Designing a nanobody against a DUF4158 domain-containing protein

The target is a DUF4158 domain-containing protein from Enterobacterales: MPVNFLSEDQKASYGNYHGELTKETLARYFHLDDFDRMNISEKRGDHNRLGYAVLLCTVRYLGRFPDLATSIPIVVIDFLAEQLHIENGSELVNLYNSGKQRRQHIVEITKIYGYTEFTDSRVVCSSIGI

The starting nanobody, numbered sequentially along its chain, is: QVQLVESGGGLVQAGGTLKLSCAASGSISSLNGMAWYRQAPGKQRELVASIQGADTTGYADSVKGRFTISKDNAENTLYLRMNSLKPEDTAVYYCKARRLRPYSSWFYWGQGTQVTVSS

Predicted structure:
């Protein structure tokens, strides 16, 4: 049975990375499609490309962008880095988080994808379709 | 339930111009991005141009400055204007649409339209 909205307990659980991420979950939420890859390819440097991918897929999976306190599981970093042919993923995510591009990339993702971030962990995907 | 129908392909001499159309119908209000792909014989299908969200466009390096992607929201139609065509642009051109969802994306493809550029 499809669920339109998560319960308050489920919202809290999905608002942060918890437990083990299955291969199915990684493939469903952390696969980069060709539209995503076009956006990522425009970034300068592998730390910006990987960091952008982490922001994008985290908001898809958790319903909010990660902040600096959010621990990104190594399996997520490795899964995205492999798709982008990037080595040393953990070092590059750390470099990205110490840089100044994060806010600009969050604004860009919101503009392109229509994601709206809510403080109560609800995600609304706004379509700006044809 | 989204249907994409391409048209506008044909035979053209090098240096020529073509305009491809992709008419979209069905449950199209939730589409977030559309793109043109092409596949030359014996090669993998490649992204040529995309338009995402309201008006964010992207192009493959091989077509930048020659091709222009656009859309007509009133007609639910995606366009690709191809100028300065070269024989290496010969391919079947496909329209692709993306439906964004919070936890999954769904994709739709058209049937393709042949573009042949003679030298």

All structures and changes in binding described here come from computer modelling, and none has been measured.

The starting design is the first reference for comparison. What happens with G53V, at a CDR2 glycine that only grazes the target's I112? Predicted binding is much weaker, and the reference stays. The variant has no reliable pose, perhaps because a branched side chain needs room that glycine does not.

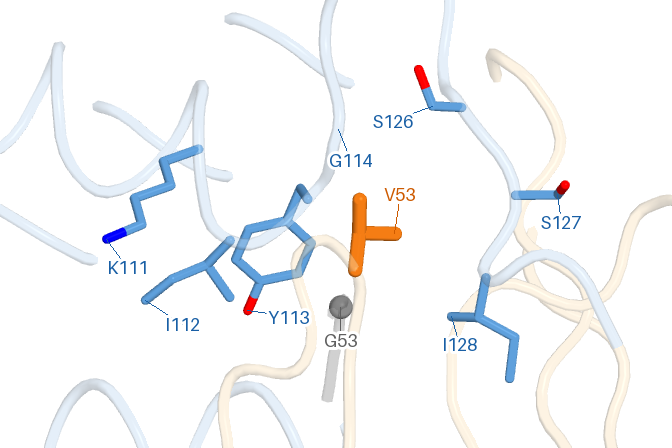
G53V near target K111, I112 and Y113, with the old side chain gray, the new one orange and target residues blue. In every panel, a dashed line is a polar contact in that particular model; the text counts only contacts that most of the models share.

In CDR3, L100 packs against the target's Y113. How does L100N fare? It is predicted to be harmful and is dropped. Asparagine hydrogen-bonds to the target's Y115 and the backbone of Y113, but the packing goes, as does the hydrogen bond from the nanobody's N32 to the backbone of target I112. The new polar contacts apparently do not repay those losses.

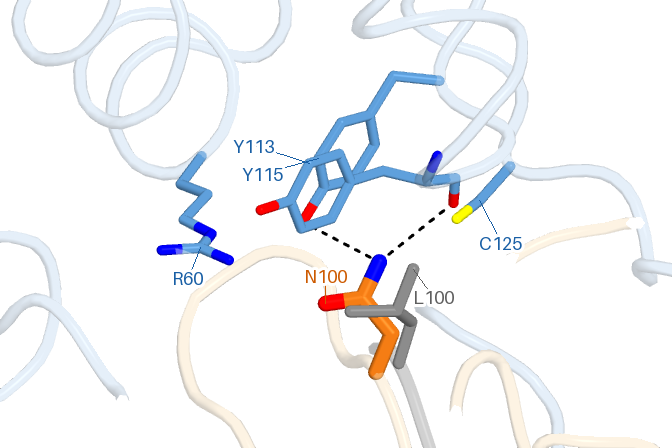
L100N with target R60, Y113, Y115 and C125.

What does Y59R do to a CDR2 tyrosine that lightly brushes the target's M38? It makes predicted binding much weaker, leaving no dependable model of the complex. So faint a contact cannot explain this, though the ring may help support the nanobody's own structure.

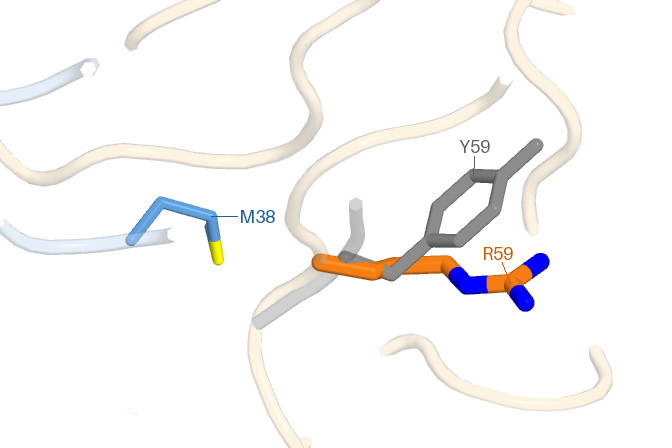
Y59R overlaid on the reference pose, beside target M38.

G33 in CDR1 makes only marginal contact with the target's F35. What follows from G33V? Predicted binding is far weaker. No convincing pose emerges, and one possibility is that valine crowds the space where F35 sits.

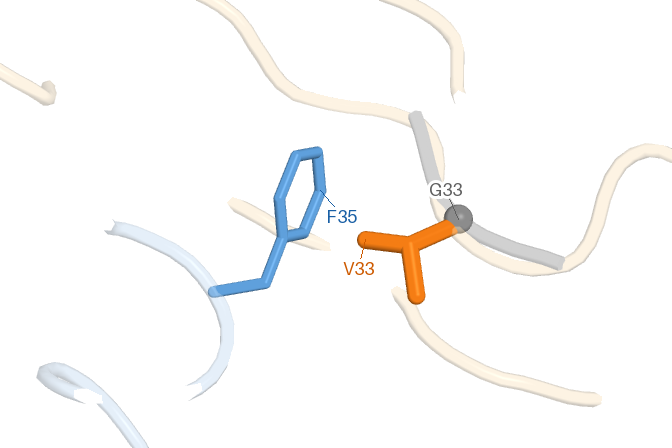
G33V overlaid on the reference pose, beside target F35.

How does Y59W, which places a larger aromatic ring at the edge of the target's M38, compare? It is predicted to be very harmful, and the binding arrangement is uncertain. With both arginine and tryptophan faring badly, the position may depend on tyrosine's particular shape.

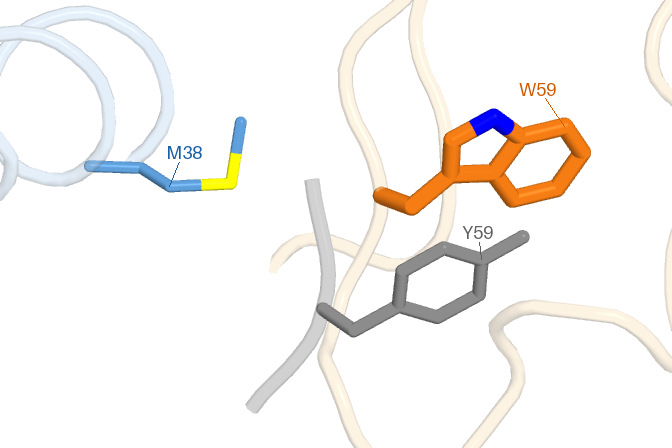
Y59W beside target M38.

L100F exchanges the leucine resting on the target's Y113 for an aromatic ring. What is the effect? Predicted binding is much weaker, with no trustworthy pose. Since polar asparagine also loses ground, the site may need both leucine's hydrophobicity and its modest size.

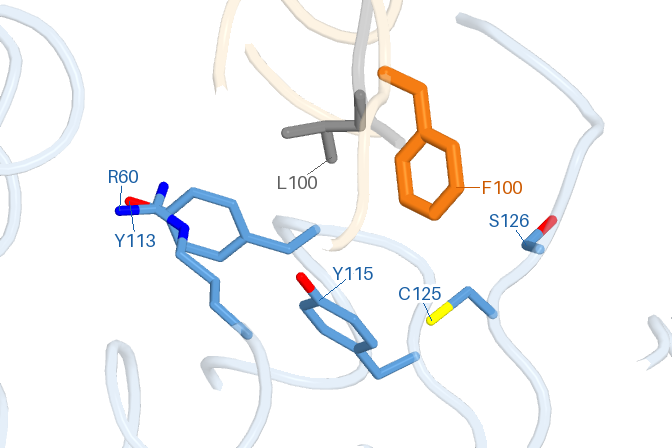
L100F with target R60, Y113, Y115 and C125.

And what of L100Y, which offers a ring and a hydroxyl where leucine meets the target's Y113? The substitution is predicted to be very harmful. The complex cannot be modelled reliably, suggesting that a possible hydrogen bond does not offset the bulk of the ring.

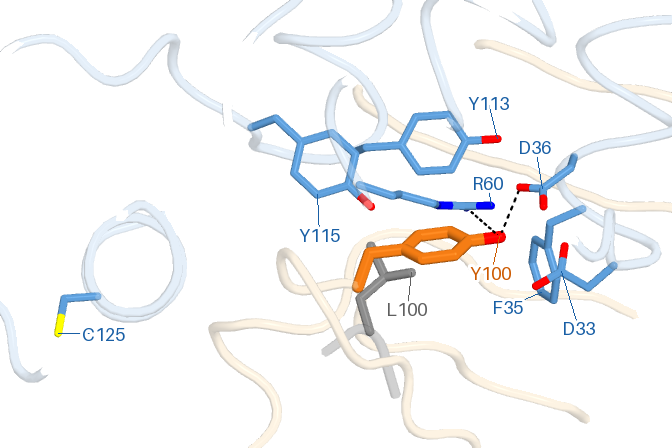
L100Y with target D33, F35, D36, R60, Y113 and Y115.

T56 in CDR2 lies against the target's I112. What does T56D bring? It brings much weaker predicted binding and no settled pose. Aspartate lacks threonine's methyl group and would put a charge beside a hydrophobic side chain, a likely mismatch.

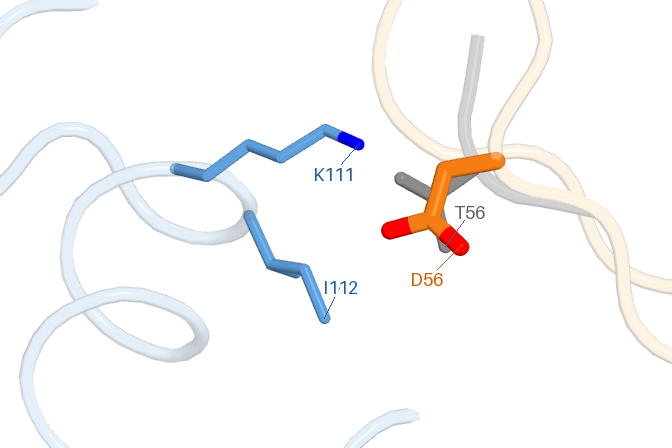
T56D overlaid on the reference pose, near target K111 and I112.

What happens when L100W puts the largest side chain in place of the leucine on the target's Y113? Predicted binding is far weaker, again without a credible pose. Phenylalanine, tyrosine and tryptophan all behave alike, which suggests that this spot has too little room for a ring.

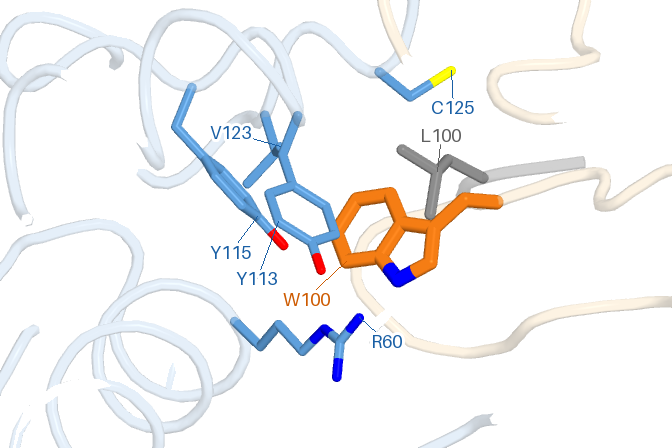
L100W with target R60, Y113, Y115, V123 and C125.

P102 in CDR3 sits just within reach of the target's R60. How does P102G turn out? Predicted binding is stronger, and this design becomes the reference. Glycine itself only skims the target's Y115, but the neighbouring nanobody residue Y103 leaves target Y29 to pack against R60 and Y115. Removing proline's backbone constraint probably lets the loop settle into a better position.

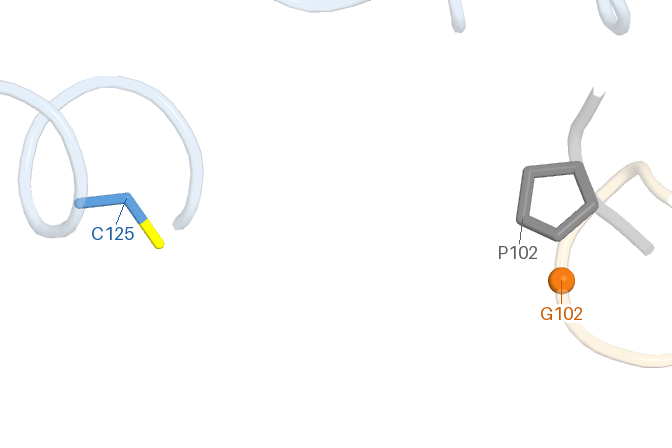
P102G near target C125.

With G102 in place, what does K96E do at a CDR3 lysine that packs against the target's F35? It is predicted to be very harmful and is discarded. There is no reliable pose to inspect, but glutamate would bring a shorter, negative side chain close to the target's acidic D34, where repulsion is plausible.

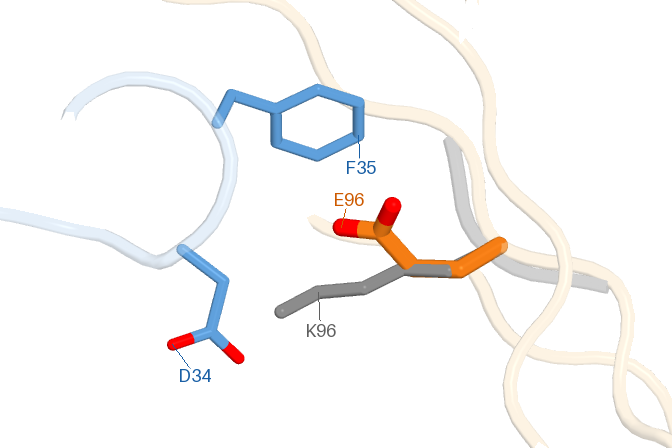
K96E overlaid on the reference pose, near target D34 and F35.

F107 in CDR3 rests on the target's D33 and F35. What is the outcome of F107K? Predicted binding is much weaker, and the pose is unresolved. Although lysine could in principle pair with D33, the broad, nonpolar ring against F35 seems to matter more.

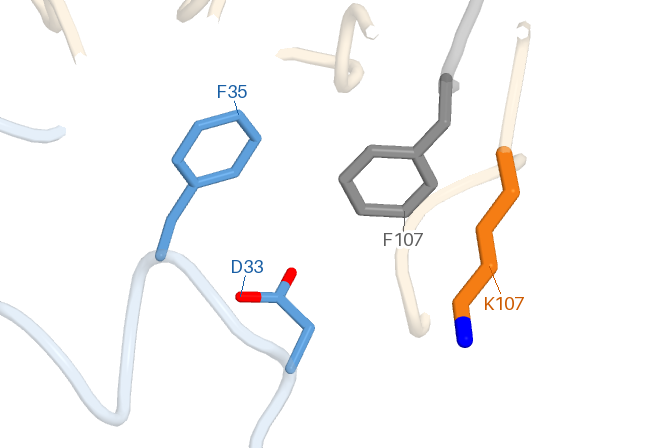
F107K with target D33 and F35.

Q52 in CDR2 packs against the target's F35 and I112 and hydrogen-bonds to N39 and the backbone of F35. How does Q52N compare? Predicted binding is far weaker, with no dependable pose. Asparagine keeps the amide but is one carbon shorter, so it may lose nonpolar contact while holding a polar group in an awkward place.

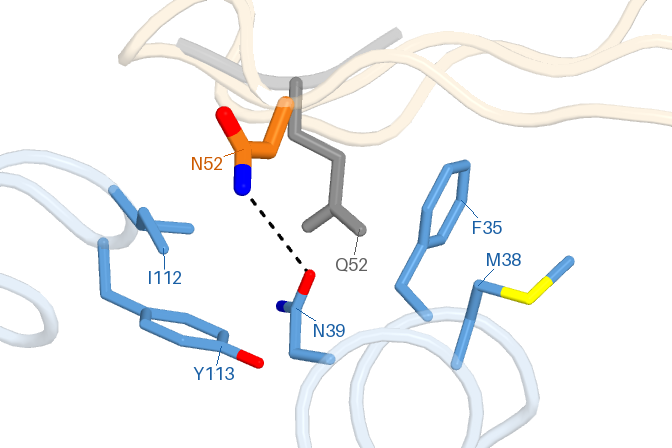
Q52N with target F35, M38, N39, I112 and Y113.

What about Q52I, which replaces that same hydrogen-bonding glutamine between the target's F35 and I112 with a hydrocarbon side chain? It is predicted to be helpful, and the reference now carries P102G+Q52I. Isoleucine keeps the packing on both residues, although the hydrogen bonds vanish and the nanobody's R98 loses a contact with target Y113. Taken with the asparagine result, this suggests that filling the hydrophobic patch counts for more than having an amide.

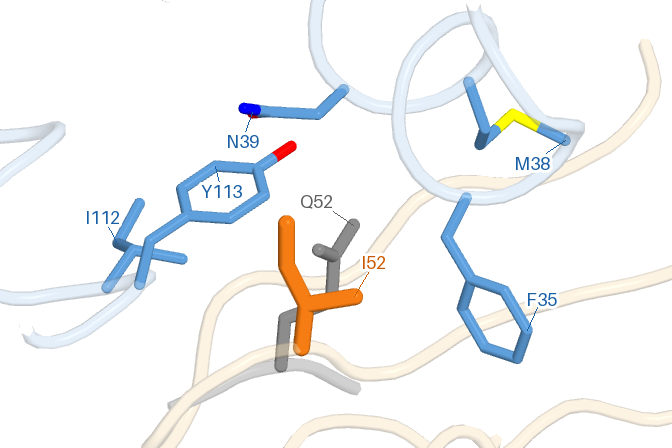
Q52I with target F35, M38, N39, I112 and Y113.

S104 in CDR3 has no lasting contact with the target. What does S104D change? Predicted binding is about the same, so the reference keeps serine. Aspartate forms a salt bridge with the target's R28, but such a pair at the rim may gain little over interacting with water.

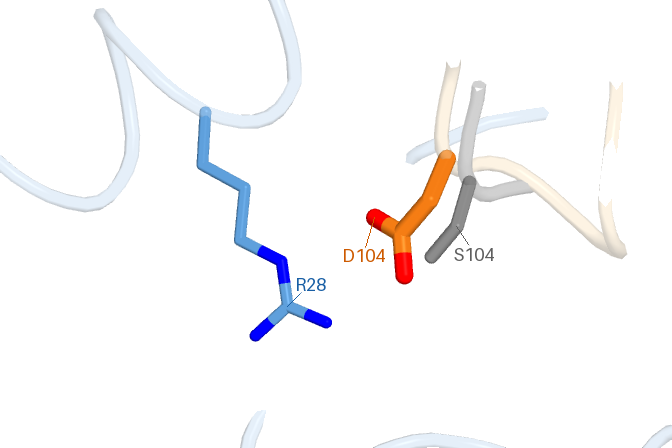
S104D beside target R28.

A97 in CDR3 is only in glancing contact with the target's F35. How does A97K fare? It is predicted to be very harmful, and no convincing complex results. The contacts offer little explanation, but a long, charged side chain could disturb the nanobody's own packing at the base of the loop.

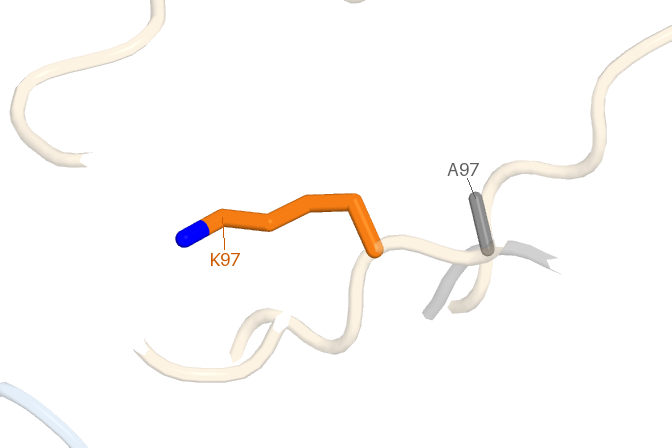
A97K, with no target residue close enough to be drawn.

G58 in CDR2 lies at the fringe of the target's M38 and E42. What comes of G58T? Predicted binding is weaker, and the substitution is set aside. Threonine touches those residues just as faintly, while other nanobody contacts shift: S50 moves from target F35 to M38, K96 gains a salt bridge with target D34, and Y37 and L47 stop packing on D34. The added side chain may nudge the interface into a poorer fit.

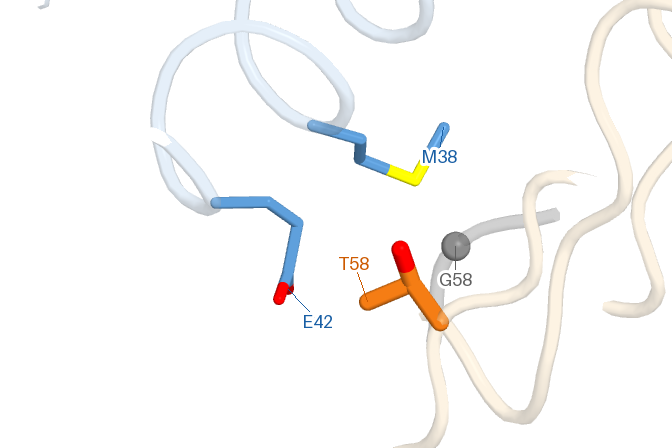
G58T with target M38 and E42.

What happens with K96M, which swaps the lysine on the target's F35 for an uncharged side chain of similar length? Predicted binding is much weaker. Methionine still packs on F35, but the nanobody's L100 loses its contact with target Y113. Both glutamate and methionine remove the positive charge, so that charge may matter near the target's acidic residues.

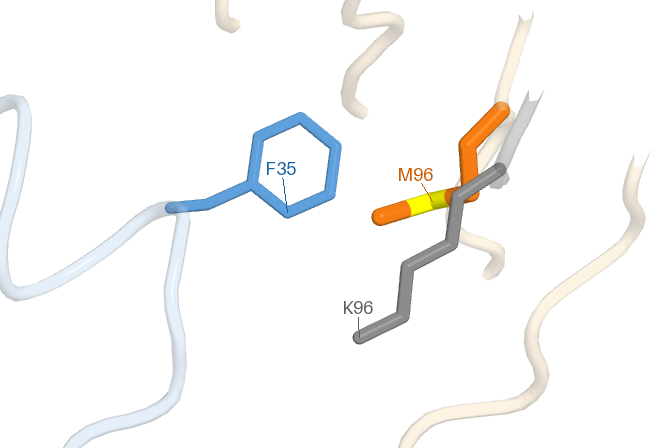
K96M beside target F35.

The best design overall is P102G+Q52I, with much stronger predicted binding than the start and a modelled interface of moderate confidence. Its sequence is: QVQLVESGGGLVQAGGTLKLSCAASGSISSLNGMAWYRQAPGKQRELVASIIGADTTGYADSVKGRFTISKDNAENTLYLRMNSLKPEDTAVYYCKARRLRGYSSWFYWGQGTQVTVSS

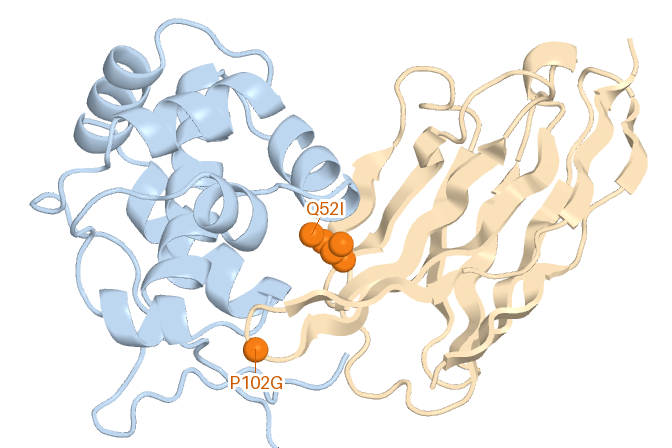
The whole final complex, with the target pale blue, the nanobody pale orange and the side chains that differ from the start as orange spheres.

The predictions favor a binder that surrounds the target's F35, here with A35, S50, I52, K96, R98 and F107. They favor hydrophobic isoleucine at nanobody position 52, spanning target F35 and I112, along with threonine at 56, an aromatic ring at 107, and leucine at 100 against target Y113. The target's acidic residues appear to suit positive or polar partners: the nanobody's R98 forms salt bridges with D33 and D36, Y37 hydrogen-bonds to D34, and lysine is preferred at 96. A flexible glycine at 102 seems to help Y103 pack on target R60 and Y115, while CDR1 contacts target I130 and the backbone of I112.

The predictions argue against enlarging the nanobody's G33, G53, G58 or A97 and against replacing Y59, even though these residues scarcely touch the target. They also disfavor rings or asparagine at 100, asparagine at 52, a negative charge at 56, and a positive one at 107. In these models, added hydrogen bonds or salt bridges do not by themselves improve a design, and a close fit around the target's F35, I112 and Y113 appears to matter more.